# Antibody mutations against a bacterial Gfo/Idh/MocA family oxidoreductase

Target oxidoreductase: MKNVINWGIIGCGEVCEVKSGPAFQLAEGSQLHAVMRRNSEKAKDFAKRHQVSTYYSDAEKLITDPEIDAVYIATPPSTHAYYAIEAIKAGKPVYVEKPMAMNYEECQTMISASEKYEIPIFVAYYRRFFPYF

Starting Fv, numbered sequentially along each chain: VH: DVQLQESGPSLVKPSQTLSLTCSVTGDLDLVKNLSWIRKFPGNRLEYMGYVNLKGGALYNPSLKSRISITRDTSKNQYYLDLNSVTTEDTATYYCANRSGRYWGQGTLVTVSA VL: DIVLTQSPATLSVTPGNSVSLSCRASQSVNGMLHWYQQKSHESPRLLIKFASKLQSGIPSRFSGSGSGTDFTLSINSVETEDFGMYFCQQSLIQLRTFGGGTKLEIK

This is the structural model for those sequences.
């Protein structure tokens, strides 16, 4: 039986719709388990069209879903540090779309959380990160 | 620093439920999720599962119908229940944080008639 | 399950010599592979995280390498305190798994 990495996406917008969302579904060893978007109707619509079994309008529910192995953050950069740190505290590797954060201080805070909780954080290049670490 | 300590019976009869407690002291921020692991005679380690701060849990499929991992945040305690035990469940039981840096001392549980 | 196969099962060594322990994963674990030491009557002790990151308080004679599916724990100039069990463990998925272990013993 093949083990598959269950991904959750926070902020499933245009990039997620066209590039990163479909890429998760096609990558060997990965599947898109859940999506989150603050607008629940848009989250539901994305999940229906891409055959994603679970959708959330609350990021905390996605982050604490025990079935999710890794979290991909595709929200506006102003929210990257917050979501990344919360996912790190929940014990989940975090992949963050560029730019990593709004400024150097936010990046340092995210790196410090990554070190403290011993959870890796990556800046995502959508095709490169799925098979690589 | 954080410290973890397992407690519970050292002897359980077949068909009974094995119930253990993990008590956490110190920097609780370092133990957001708690895992249970056991070591069999013969030195094989088995990851049993974990519970997160919201009470969501994930279990090893080999145990899923018999295992429950829960928590009580007011007491900083985590619990393992393993139903319908057999002699095959004789092992040393550990609790540990998710990073694997902090482990309890372990408690040997023998399942014997 | 992600199966971790450790070899050899037992490794006999004279103190002062160097050894390498192998851990092979059934699929790529993206460097999310960790090494533990467990001596008799002790809890597992974390040595290496993420394939190669030596942990604080662990002697520098320990090192880790590898990527993808093949990982190695190396001990340069083995000391008598190093004898015991060594386990690898993956954290790629939330249901972690351990390797079967390598027993390091005096020759």
């Amino acid at each position: 039986m093949k083990n598959v990495i269950n991904w959750g996406i926070i902020g499933c917008g245009e990039v997620c719709e066209v590039k990163s969302g479909p890429a998760f579904q096609l990558a060997e060893g990965s599947q898109l388990h859940a999506v989150m978007r603050r607008n629940s109707e848009k989250a539901k619509d994305f999940a229906k069209r891409h055959q994603v079994s679970t959708y959330y309008s609350d990021a905390e529910k996605l982050i604490t879903d025990p079935e999710i192995d890794a979290v991909y953050i595709a929200t506006p950069p102003s929210t990257h540090a917050y979501y990344a740190i919360e996912a790190i505290k929940a014990g989940k590797p975090v992949y963050v779309e560029k730019p990593m954060a709004m400024n150097y201080e936010e990046c340092q805070t995210m790196i410090s959380a990554s070190e403290k909780y011993e959870i890796p954080i990556f800046v995502a290049y959508y095709r490169r990160f799925f098979p690589y670490f | 620093d954080v410290q973890l300590q397992e407690s519970g019976p050292s002897l359980v009869k077949p068909s009974q439920t094995l119930s253990l407690t993990c008590s956490v002291t110190g920097d609780l921020d370092l133990v957001k999720n708690l895992s249970w692991i056991r070591k069999f005679p013969g030195n094989r380690l088995e990851y049993m599962g974990y519970v997160n701060l919201k009470g969501g849990a994930l279990y090893n499929p080999s145990l899923k119908s018999r295992i429950s991992i829960t928590r009580d945040t007011s007491k900083n305690q985590y619990y393992l229940d393993l139903n319908s035990v057999t002699t095959e469940d004789t092992a040393t039981y550990y609790c540990a944080n998710r990073s694997g840096r902090y482990w309890g001392q372990g408690t040997l549980v023998t399942v014997s008639a | 399950d992600i199966v971790l196969t450790q070899s050899p099962a037992t490794l006999s060594v004279t103190p002062g010599n160097s050894v390498s322990l192998s851990c092979r994963a059934s699929q790529s674990v993206n460097g999310m592979l960790h090494w533990y030491q467990q001596k008799s009557h002790e809890s597992p002790r974390l040595l290496i995280k993420f394939a190669s990151k030596l942990q604080s308080g662990i002697p520098s004679r320990f090192s880790g390498s590898g990527s993808g599916t093949d990982f190695t724990l190396s001990i340069n100039s083995v000391e008598t305190e190093d004898f015991g069990m060594y386990f690898c463990q993956q954290s790629l998925i939330q249901l972690r798994t351990f390797g079967g272990g390598t027993k390091l013993e005096i020759k």

All structures and binding effects here are a model's predictions, presumably reasonable but never measured.

## The CDR-H2 side and the target's Lys116–Glu118 patch

Problem: What do VH Tyr50→Glu and VH Arg101→Thr do to the starting design, the first parent?

Solution: Predicted affinity decreases sharply. In the parent, VH Tyr50 rests against target Pro66 and hydrogen-bonds to its backbone, while VH Arg101 forms a salt bridge with target Glu118. The variant cannot be placed reliably. Losing the ring, the positive charge or both may be responsible.

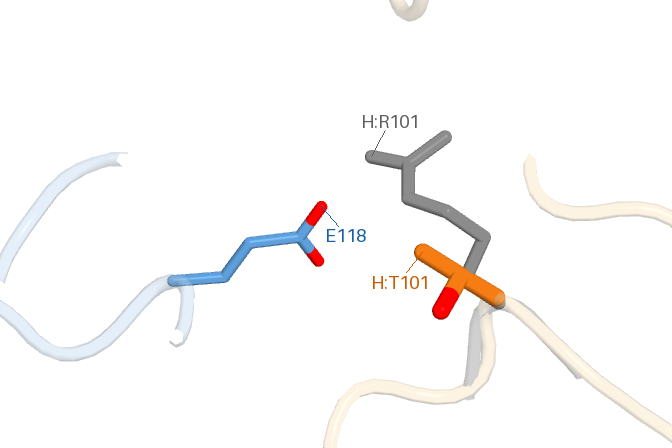
VH Arg101→Thr near target Glu118, overlaid on the parent's pose, with the old side chain gray, the new one orange and the target blue. In every panel, a dashed line is a polar contact in that particular model; a bond that most other predictions lack is treated as absent in the text.

Problem: How do VH Tyr50→Thr, VL Asn30→Tyr and VL Leu92→Asn fare together?

Solution: They are predicted to weaken binding greatly. The original residues touch target Pro66, Phe133 and Ile5, respectively, and no dependable complex emerges for their replacements. Polar asparagine may suit target Ile5 poorly, but its effect is not isolated.

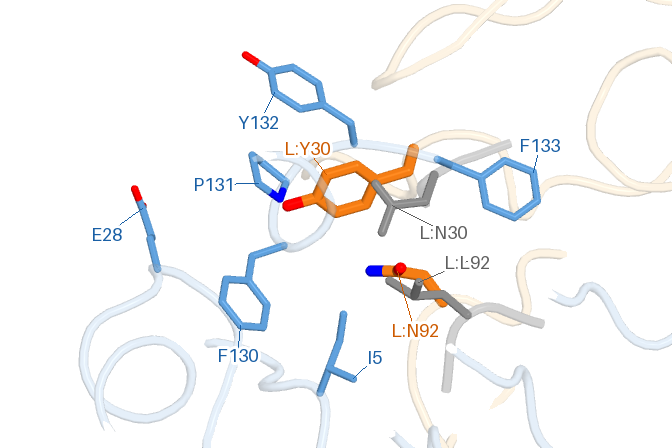
VL Asn30→Tyr and Leu92→Asn on the parent's pose, near target Ile5 and Phe133.

Problem: What follows from VH Leu30→Trp with VH Ser99→Val?

Solution: The pair is predicted to be strongly deleterious. VH Leu30 lies against target Lys116, and VH Ser99 hydrogen-bonds to target Glu118. Valine lacks serine's hydroxyl, and tryptophan may be too bulky, though the variant's uncertain placement confirms neither explanation.

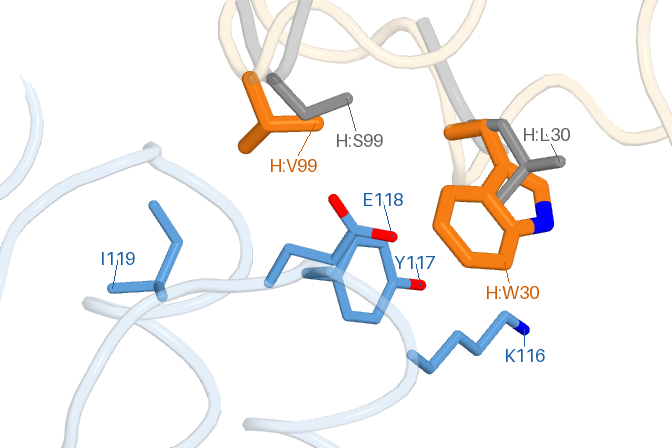
VH Leu30→Trp and Ser99→Val beside target Lys116, Tyr117 and Glu118.

Problem: How does binding respond to VH Tyr50→Val and VL Asn30→Trp?

Solution: Predicted affinity decreases. The parent's contacts here are with target Pro66 and Phe133, while the variant's are unresolved. Every replacement of VH Tyr50 so far fares poorly, but always alongside other mutations.

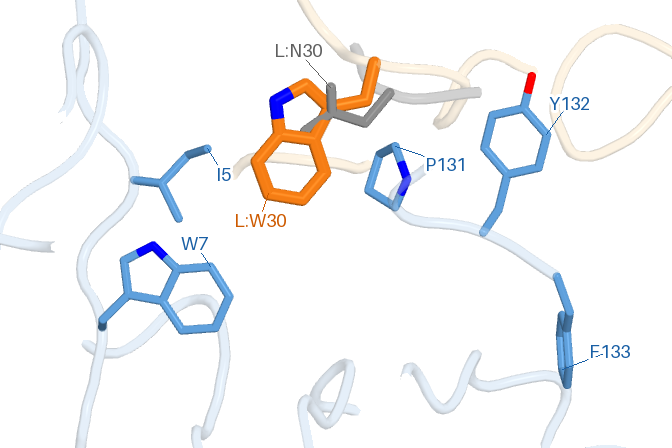
VL Asn30→Trp near target Ile5, Trp7 and Phe133.

Problem: What is the effect of VH Asp29→Asn plus VH Arg98→Thr?

Solution: Binding is predicted to weaken markedly, and no convincing pose appears. VH Asp29 forms a salt bridge with target Lys116 and a hydrogen bond with target Tyr117, whereas VH Arg98 has no stable partner. Neutralizing the aspartate is a plausible cost, although threonine could also disturb CDR-H3.

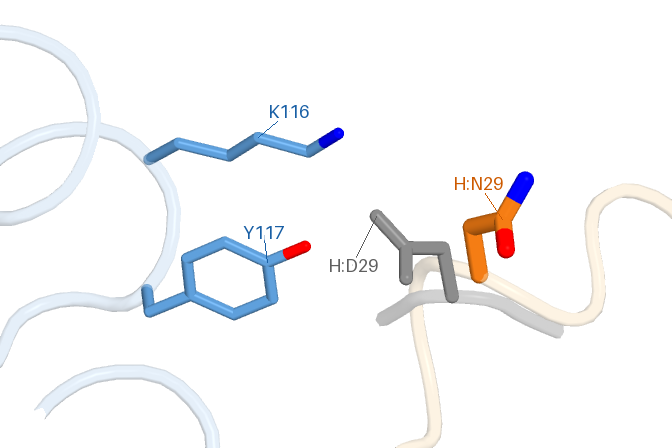
VH Asp29→Asn on the parent's pose, beside target Lys116 and Tyr117.

## Around target Thr64, Pro66 and Asp69

Problem: What does VH Leu53→Tyr do alone?

Solution: Predicted affinity increases, and this variant becomes the parent. Leucine makes no lasting contact, but tyrosine settles against target Thr64 and Ala90, probably because its ring reaches farther. Meanwhile, VH Asn33 shifts its hydrogen bond from the backbone of target Ala90 to that of Lys89, and VL Ile2 leaves target Asn3.

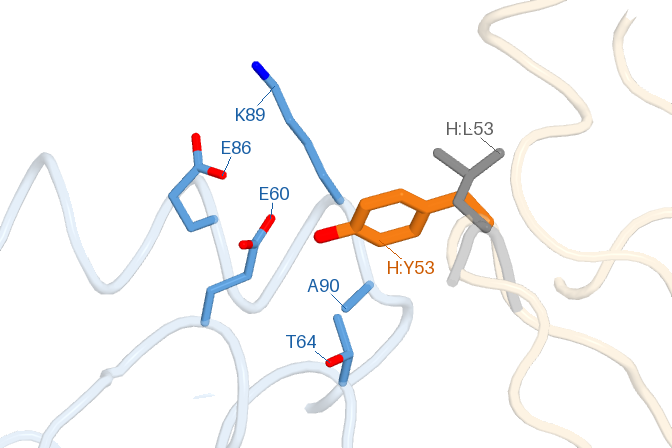
VH Leu53→Tyr among target Thr64, Lys89 and Ala90.

Problem: How do VL Asn30→Gly and VL Gln94→Met compare with this parent?

Solution: They are predicted to be neutral and are not kept. VL Asn30 has no consistent contact in this parent, and glycine only grazes target Tyr132. VL Met94 retains the hydrogen bond from its own backbone to target Asp69 and adds packing against target Lys92, but lacks glutamine's bonds to the target backbone at Asp69 and Gly91. These changes and nearby packing shifts may cancel out.

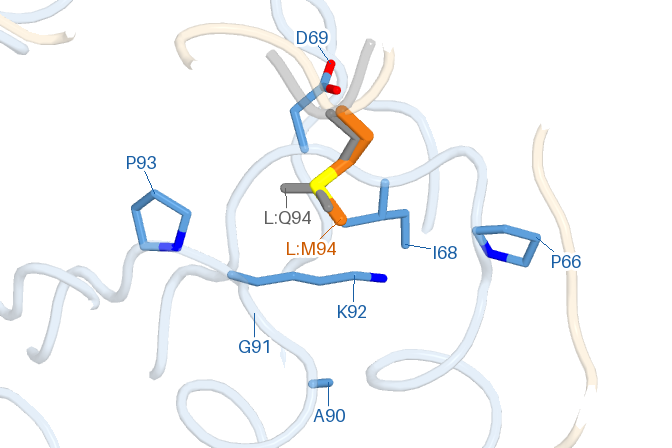
VL Gln94→Met beside target Asp69, Gly91 and Lys92.

Problem: What happens with VH Asp29→Glu, VL Leu92→Val and VL Ile93→Thr?

Solution: The combination is predicted to be beneficial, and all three carry forward. VH Glu29 keeps the hydrogen bond to target Tyr117 but loses the packing there and the salt bridge to target Lys116. VL Val92 and Thr93 still meet target Ile5 and Asp69, and VL Met32 gains contact with target Pro120. Threonine may suit the charged aspartate better than isoleucine does, but the contacts do not clearly explain the gain.

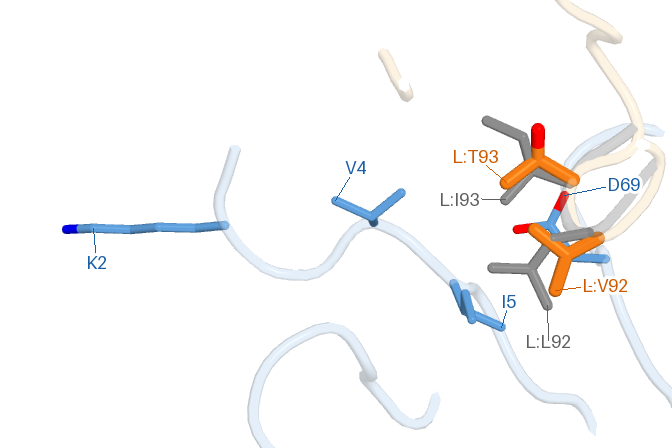
VL Leu92→Val and Ile93→Thr beside target Ile5 and Asp69.

Problem: What comes of VH Asp27→Glu, VH Tyr53→Arg and VH Gly56→Trp?

Solution: Predicted affinity decreases steeply, leaving the pose uncertain. VH Asp27 has no regular partner, and VH Gly56 only brushes target Pro66. Removing the tyrosine ring from target Thr64 and Ala90 may hurt, as may crowding tryptophan into a glycine's space.

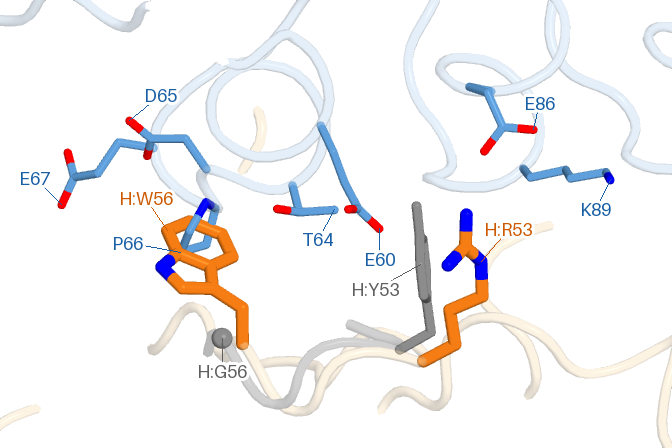
VH Tyr53→Arg and Gly56→Trp on the parent's pose, near target Thr64, Pro66 and Lys89.

Problem: How does VH Ala57→Thr affect binding?

Solution: It is predicted to be deleterious. Both side chains merely skim target Pro66, but neighboring VH Leu58 loses its packing against that proline. The branched threonine may nudge the loop out of position.

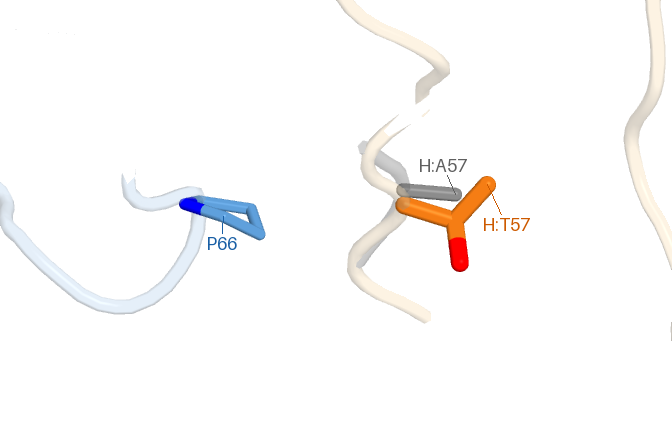
VH Ala57→Thr next to target Pro66.

## The target's Lys89–Pro93 stretch and its neighbors

Problem: What do VH Leu58→Val and VL Met32→Arg do together?

Solution: They are predicted to weaken binding severely. VH Leu58 contacts target Pro66, and VL Met32 nestles among target Pro93, Pro120 and Phe122. The variant has no trustworthy pose, but a charge would probably sit badly in that hydrophobic patch, and valine may fall short of the proline.

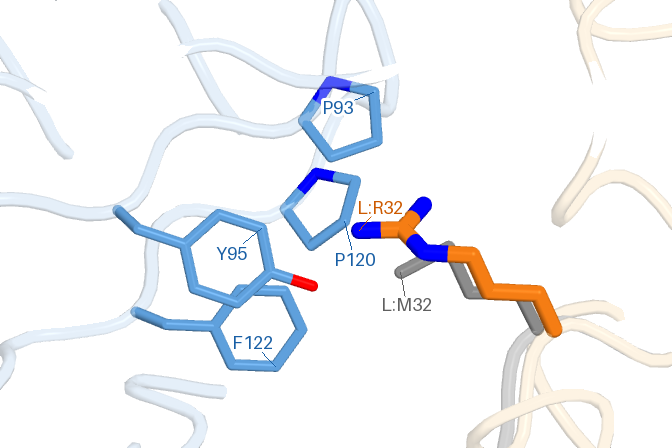
VL Met32→Arg on the parent's pose, among target Pro93, Pro120 and Phe122.

Problem: What results from VH Arg98→Leu with VL Leu95→Arg?

Solution: The pair is predicted to strengthen binding and joins the parent. Neither old residue engages the target consistently. Now VH Leu98 lies against target Gly91, whose lack of a side chain allows close approach, and VL Arg95 forms a salt bridge with target Glu67. Either could drive the gain. It comes even though VH Tyr50 lets go of target Pro66 and VL Gln94 loses its bond to the backbone of target Asp69, so those contacts appear dispensable here.

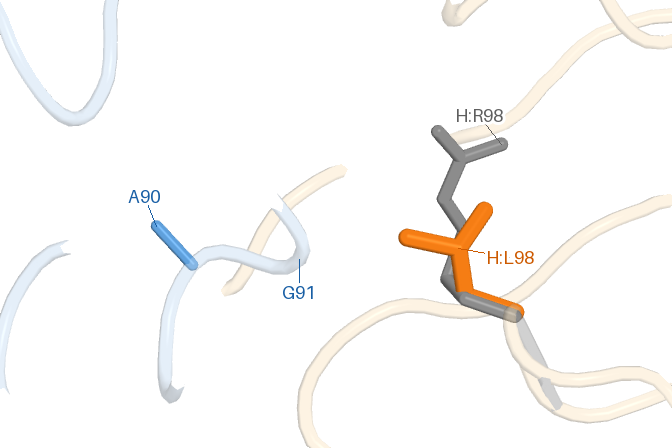
VH Arg98→Leu beside target Ala90 and Gly91.

Problem: How does a variant with VH Tyr53→Asn and VH Ser99→Tyr behave?

Solution: Its predicted affinity decreases greatly, and it adopts a different pose. VH Asn53 does not replace the packing against target Thr64 and Ala90. VH Tyr99 hydrogen-bonds to target Ser114, whereas serine bonds to Glu118. This fits a preference for a ring at VH 53 and a small hydroxyl side chain at VH 99, without separating the two.

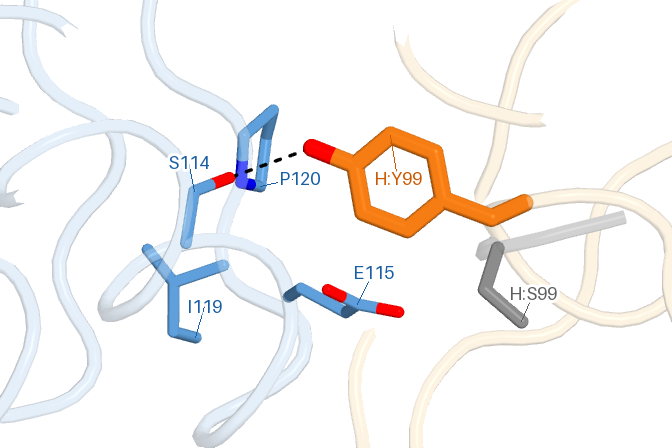
VH Ser99→Tyr near target Ser114 and Glu115, with the parent laid onto the variant's pose.

Problem: What changes with VH Leu30→Met and VH Lys32→Arg?

Solution: Predicted affinity stays about level, so the parent remains. Methionine contacts target Lys116 as leucine does. Arginine keeps lysine's contact with target Lys89, adds a hydrogen bond to its backbone and reaches target Tyr117, while VH Lys54 gains packing against target Glu60. The contacts do not reveal why these additions bring no benefit.

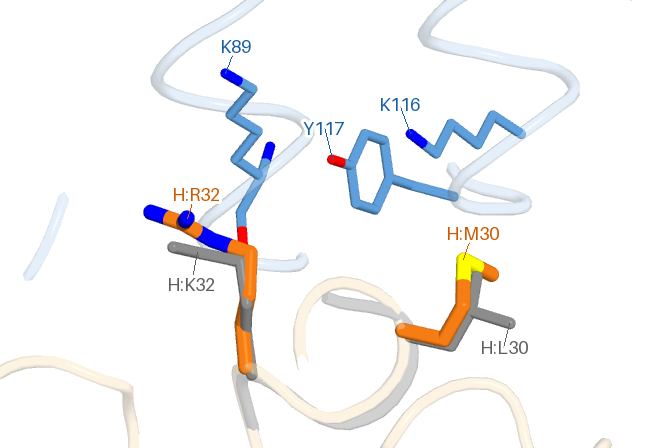
VH Leu30→Met and Lys32→Arg near target Lys89, Lys116 and Tyr117.

Problem: What about VH Asn33→Tyr, VL Phe50→Met and VL Val92→Leu?

Solution: The set is predicted to be highly deleterious, with no reliable placement. In the parent, VH Asn33 bonds to the backbone of target Lys89, VL Phe50 lies against target Pro120 and Phe133, and VL Val92 touches target Ile5. Earlier parents accommodate VL Leu92, making the other two mutations likelier causes.

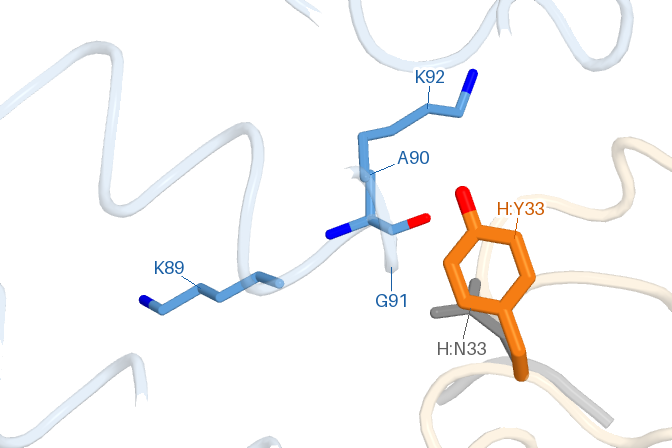
VH Asn33→Tyr on the parent's pose, near target Lys89, Ala90 and Gly91.

## The whole interface

The best design carries VH Asp29→Glu, Leu53→Tyr and Arg98→Leu, with VL Leu92→Val, Ile93→Thr and Leu95→Arg. Its interface is modelled confidently, and its predicted binding is far stronger than the starting design's.

Final Fv: VH: DVQLQESGPSLVKPSQTLSLTCSVTGDLELVKNLSWIRKFPGNRLEYMGYVNYKGGALYNPSLKSRISITRDTSKNQYYLDLNSVTTEDTATYYCANLSGRYWGQGTLVTVSA VL: DIVLTQSPATLSVTPGNSVSLSCRASQSVNGMLHWYQQKSHESPRLLIKFASKLQSGIPSRFSGSGSGTDFTLSINSVETEDFGMYFCQQSVTQRRTFGGGTKLEIK

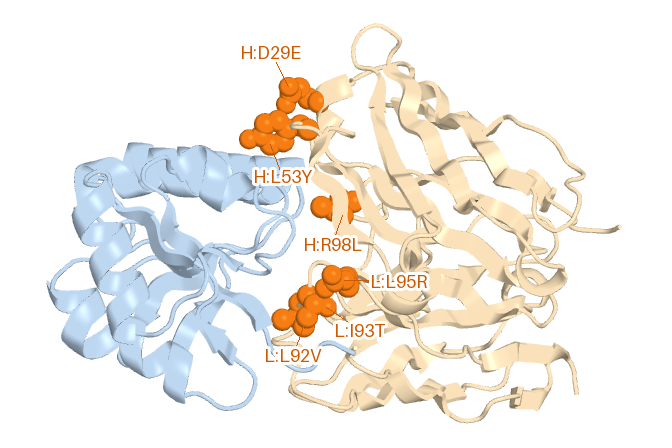
The final complex, with the target pale blue, the binder pale orange and the mutated side chains as orange spheres.

The predictions favor tyrosine at VH 53 against target Thor64 and Ala90, the only gain traced to a single mutation. They also favor the pairing of leucine at VH 98, against target Gly91, with arginine at VL 95, opposite target Glu67. Hydrophobic side chains appear well suited at VL 32 and 50 around target Pro120, at VL 92 on target Ile5, and at VH 58 on target Pro66.

Among polar contacts, the favored designs keep an acid at VH 29 for target Tyr117, VH Asn33 for the backbone of target Lys89, and VH Ser99 and Arg101 for target Glu118.

The predictions argue against threonine at VH 57. More tentatively, since these mutations come in combinations, they discourage replacing VH Tyr50, placing a positive charge at VL 32, or adding bulk at VH 33, 56 or 99.